# Designing a minibinder against OsmY

The target is the osmotically inducible protein OsmY from an unclassified Rhizobium, possibly just one domain of it. Its binding site combines an extended stretch near the N terminus, helix residues E22 and S26, and a sheet with adjoining loops carrying Y39, F41 and W54.

Target sequence: MPVRERHLQLVHSRPANAADLESEVSASLHRAGDIDATYIFVSAHEGDVTLAGWVPLYTQIERAADVAWGVGGVRHVLNELSCSL

Starting binder, 94 residues: SVITEEELKRLYREFFEVVKNAKSKEEALREARKVFRRFVKENGFSPQEARELKEIMESETDRQGSELYKSIKDEEKRKEIMRLLVEVLEELLQ

A model of the two together, with the target as the first chain:
Amino acid sequence: MPVRERHLQLVHSRPANAADLESEVSASLHRAGDIDATYIFVSAHEGDVTLAGWVPLYTQIERAADVAWGVGGVRHVLNELSCSL
Amino acid sequence: SVITEEELKRLYREFFEVVKNAKSKEEALREARKVFRRFVKENGFSPQEARELKEIMESETDRQGSELYKSIKDEEKRKEIMRLLVEVLEELLQ
């Protein structure tokens, strides 16, 4: 695999562990396959994750929290998702 | 080249403002494209770096959108604005 350096780097101004947790939760939601994460907005502070926004199906509300709880480093999930088209 | 999280936040706030002020999706997209092009030009990004910026944005909207979503208290209005923002950014990115 050709692994040449990226020319543009994003530099975080916050502690890396909070940014990493947000990124991991977001990626897990998008990978789940049974969740439309398009309008899910993720924030984290010291292991406390908040899911805000909405999903198109009621079943996805609890499913998204389940996915978030499964991410390493998560201590608590505040599920603020609603169901909306 | 580097972009800081604070610079990325300012870029997202500019997108947010043009979406809030737009009278149509077409206007929002036109203005968002201007914001993106100006940001690329101001930073002297190459075409490859501009493509990499789009890749960063694809993975960052969830995080960057969290503060924006919370900034609007009216539930229906914030969903409307954030829906338009996400749609405009998806089209801007490709």

Every structure and outcome here is computed, so binding is predicted and never measured. Each round alters the parent sequence, the best design so far. Changes and numbered positions always refer to the binder.

## S to Y at position 1, E to N at 5, E to N at 49, D to V at 62

What happens when the opening strand and two helices change together? The set is predicted to be severely damaging. The original residues meet target H7, L8, Q9, V11, S13 and S26, but the variant has no reliable placement, so no single change can be blamed.

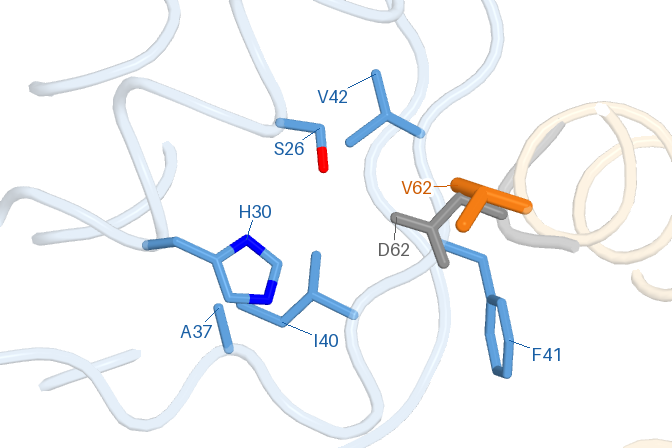
D to V at position 62 near target S26 and V42, with the old side chain gray, the new one orange and target residues blue. Throughout, dashed lines are the polar contacts of just the one model drawn; the text goes by what most predictions agree on, which may be fewer bonds.

## K to I at position 70

Does a hydrophobic residue suit this spot on helix 3? The change is predicted to be damaging. Lysine grazes target S43, whereas isoleucine rests against A52. That contact apparently cannot make up for losing a flexible, charged side chain.

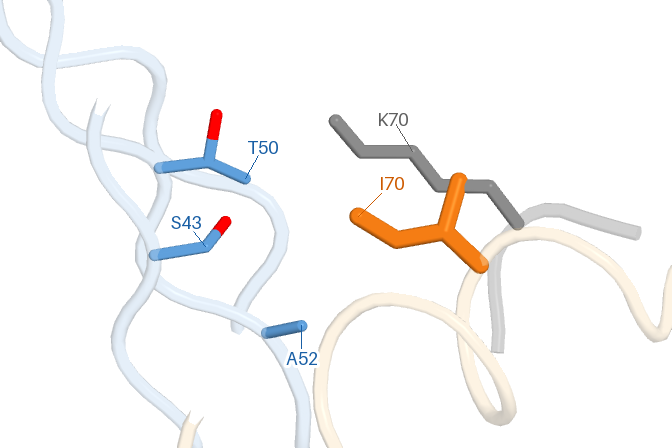
K to I at position 70, beside target S43, T50 and A52.

## D to F at position 62

How does an aromatic ring fare midway along helix 3? It is predicted to be highly damaging, and no dependable complex emerges. Phenylalanine cannot reproduce the aspartate's hydrogen bond to target S26 and may be too bulky.

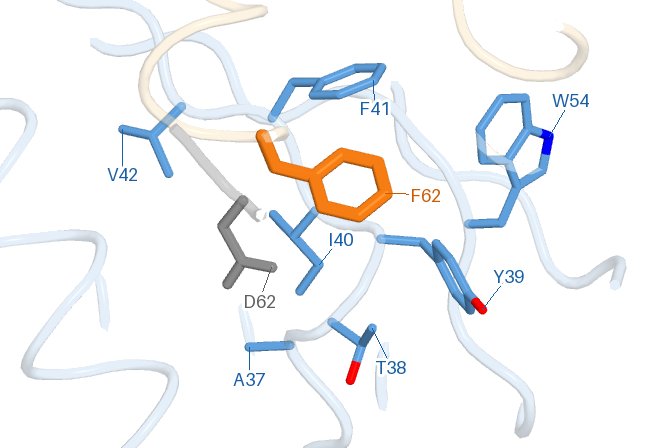
D to F at position 62, near target I40, F41 and V42.

## E to P at position 49, E to D at 60, R to Q at 83

Can helices 3 and 4 accept these changes? Together they are predicted to be very damaging, leaving the binder's placement uncertain. The original residues touch target H7, L8, L10, Y39 and W54. Proline may disrupt helix 3, though its effect is not isolated.

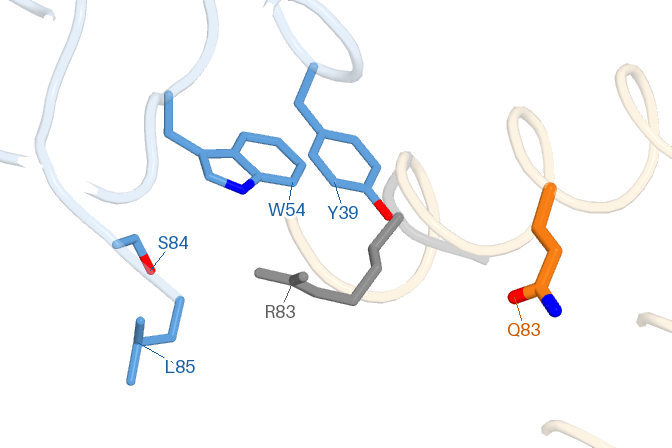
R to Q at position 83, laid onto the earlier pose near target Y39 and W54.

## V to R at position 2, Q to G at 48, Y to V at 69, K to Y at 79

What comes of changes spread across the binding face? The prediction is a heavily damaging result, with no trustworthy complex. Binder V2 and Q48 originally touch target V11 and H7, while Y69 and K79 both meet W54. Shrinking the tyrosine is one plausible cause among several.

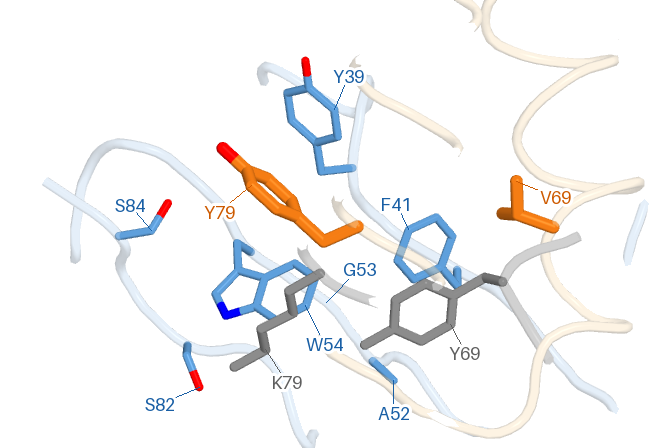
K to Y at position 79 and Y to V at 69, near target F41, W54 and S84.

## T to P at position 4, L to D at 8, G to D at 65, Y to D at 69

Is there room for a proline and three acids? This combination is predicted to be severely damaging, and the binder finds no convincing position. Aspartates replace residues beside target L10 and F41, where burying charge would probably be costly.

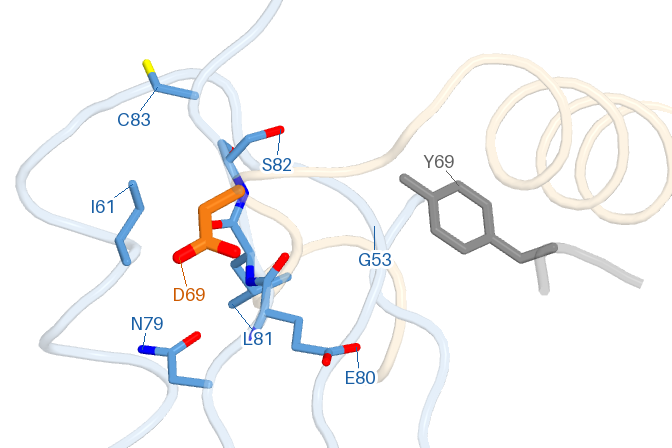
Y to D at position 69, laid onto the earlier pose with target G53, E80 and S82.

## R to P at position 83

What does proline alone do in helix 4? It is predicted to be strongly damaging, yielding no reliable complex. Arginine lies against target Y39 and W54 and bonds to the L85 backbone. Proline lacks that reach and may also bend the helix.

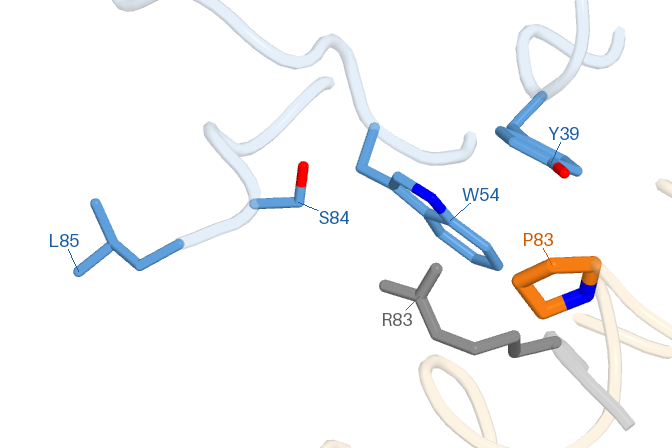
R to P at position 83, beside target Y39, W54 and L85.

## I to L at position 3, T to W at 61, K to R at 79

How do two conservative changes and a large ring fare? They are predicted to be advantageous, and become the parent sequence. Leucine preserves the strand pairing with target Q9 and V11. Tryptophan covers F41, which threonine only brushes, and arginine adds a bond to the C83 backbone. Either addition could contribute.

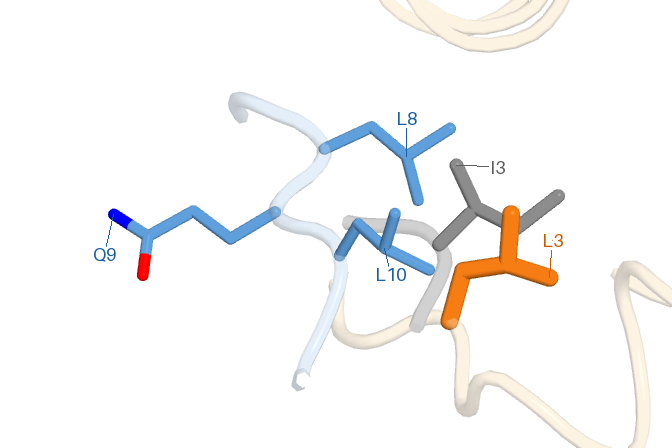
I to L at position 3, against target L8, Q9 and L10.

## D to N at position 62

What if this aspartate loses its charge but keeps its shape? The change is predicted to be advantageous and is carried forward. Aspartate bonds to target S26 and the V42 backbone; asparagine rests on S26 and bonds to H30 and the backbones of A37 and I40. An amide can donate as well as accept hydrogen bonds, which probably suits these backbone groups.

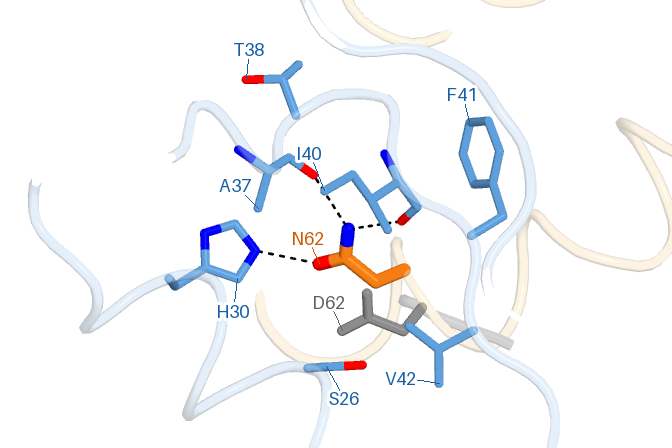
D to N at position 62, among target S26, H30, A37 and I40.

## F to L at position 15, R to K at 83

Do smaller residues in helices 1 and 4 matter? The pair is predicted to be advantageous and joins the parent sequence. Position 15 stays clear of the target, and lysine touches target Y39 as arginine does. Binder V86 gains target T38, but the contacts hardly explain the improvement.

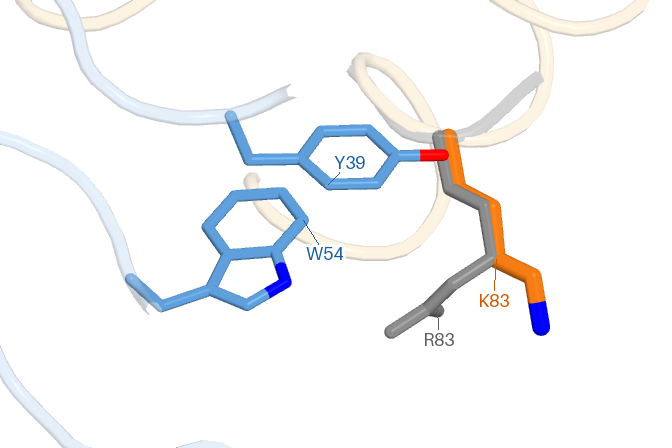
R to K at position 83, near target Y39 and W54.

## E to D at position 52, E to A at 58

What follows from shortening two glutamates in helix 3? A very damaging effect is predicted. Aspartate keeps the bond to the target's L8 backbone but loses H7. Position 58 has no lasting target contact, so alanine could act only indirectly, and the cause remains unresolved.

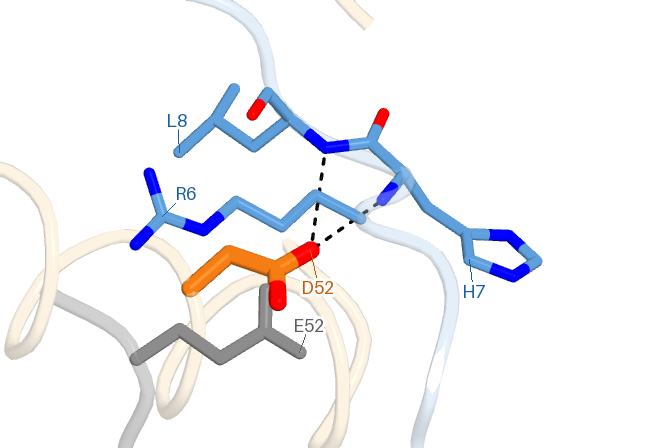
E to D at position 52, beside target R6, H7 and L8.

## E to D at position 52, W to K at 61, G to L at 65, E to R at 67

How does that aspartate fare in different company? This set is predicted to be advantageous, making a new parent sequence. Aspartate now holds both target H7 and L8. Position 61 gives up F41, but leucine at 65 covers the ring that glycine scarcely reaches, and may also steady the helix. Position 67 remains off the interface. No change earns individual credit, but the aspartate's effect evidently need not be harmful.

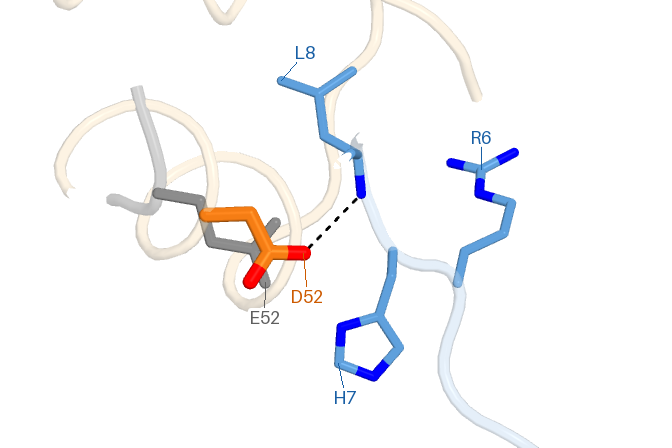
E to D at position 52, with target H7 and L8.

## Q to S at position 48, R to Q at 63

Can smaller, neutral residues serve in helix 3? They are predicted to be highly damaging. Position 48 shifts from target H7 to E5 and R6. Glutamine bonds to target R14 but gives up the arginine's salt bridges with D20 and E22, a likely though unisolated cost.

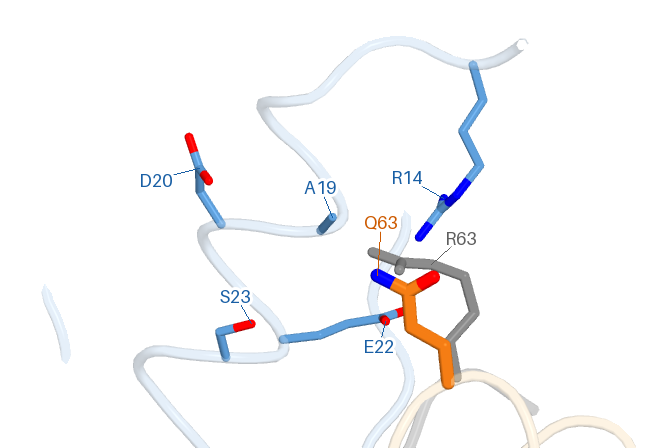
R to Q at position 63, near target R14, D20 and E22.

## L to I at position 3, N to V at 62, S to N at 66

What happens when isoleucine returns alongside two helix changes? The outcome is predicted to be damaging. Strand contacts persist, and the new asparagine bonds to target S26 and V42. Valine, however, loses position 62's bond to the V42 backbone, and binder Y69 and M82 leave target W54, suggesting an unfavorable shift.

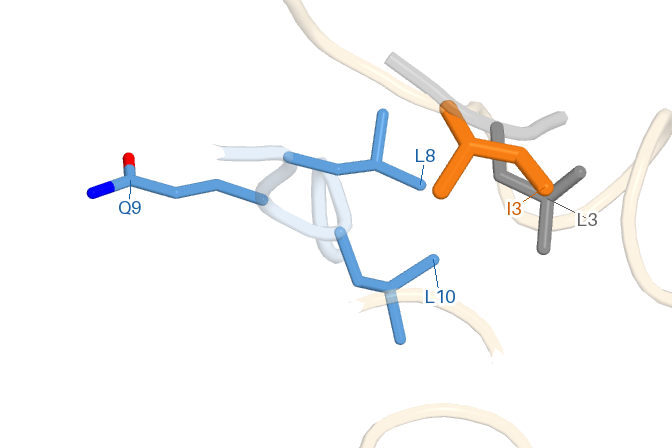
L to I at position 3, against target L8, Q9 and L10.

## N to T at position 62, K to R at 70

Will a related polar residue and another base do? The pair is predicted to be severely damaging. Threonine retains target V42 but loses S26, while arginine drops the lysine's hydrogen bond to S43. Binder S66 also loses its bond to the V42 backbone.

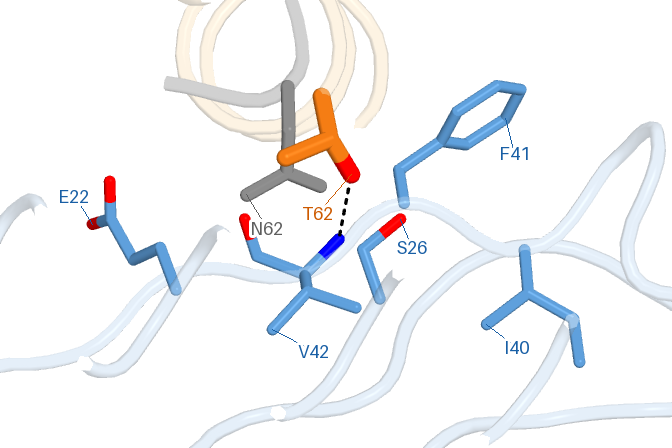
N to T at position 62, near target S26, F41 and V42.

## K to R at position 70

What does this arginine do alone? It is predicted to be tolerated, with essentially no difference, so the parent sequence stays. The bond to target S43 fades to a glancing contact and seems dispensable. This implicates threonine in the previous round, perhaps because its branched shape fits poorly.

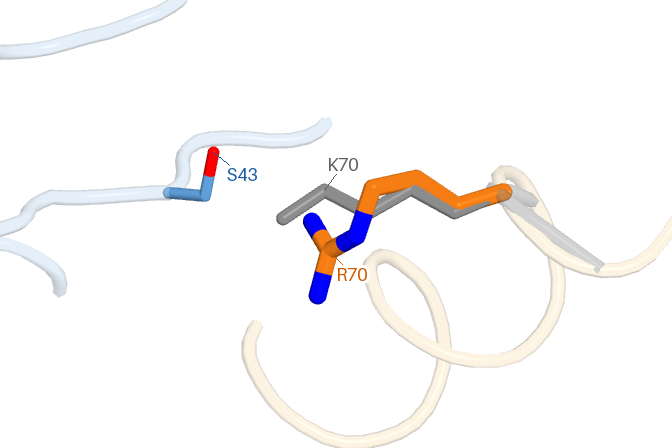
K to R at position 70, beside target S43.

## S to A at position 66

Does this helix 3 hydroxyl matter? Removing it is predicted to be damaging. Alanine touches target F41 but cannot make the serine's bond to the V42 backbone, which probably helps seat the helix.

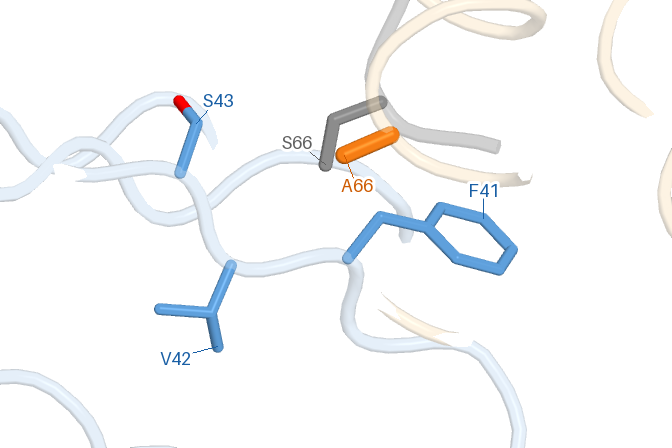
S to A at position 66, near target F41, V42 and S43.

## The resulting design

The best design combines the changes from rounds 8, 9, 10 and 12. It is predicted to bind far better than the start, with a confidently modelled interface.

Final sequence: SVLTEEELKRLYRELFEVVKNAKSKEEALREARKVFRRFVKENGFSPQEARDLKEIMESEKNRQLSRLYKSIKDEEKRREIMKLLVEVLEELLQ

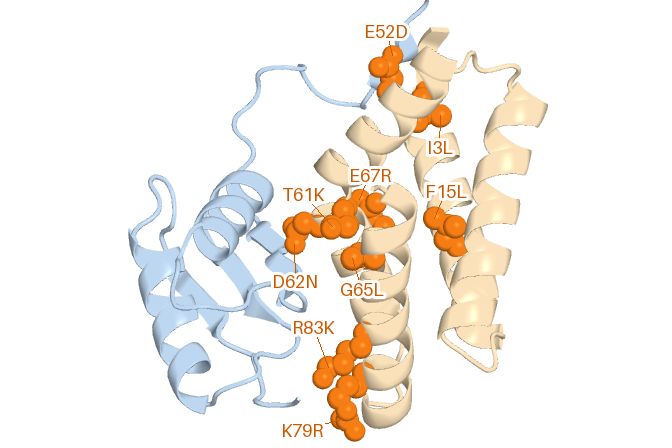
The final complex, with the target pale blue, the binder pale orange and side chains that differ from the start as orange spheres.

## What the predictions favor

The favored binder pairs its first three residues with the target's H7 to V11 strand. Hydrophobic side chains at positions 3, 8, 45, 53 and 56 cover target L8 and L10, and an acid at 52 holds H7 and the L8 backbone. Binder L65, Y69, M82 and V86 cover the target's aromatic Y39, F41 and W54, flanked by long basic residues at 79 and 83. Many of these positions are never varied alone.

The clearest preferences are polar: asparagine at 62 and serine at 66, both bonding to the target's V42 backbone, and either lysine or arginine at 70. Arginine at 63, facing target D20 and E22, also seems worth keeping. The predictions argue against phenylalanine and probably branched residues at 62, alanine at 66, isoleucine at 70 and proline at 83.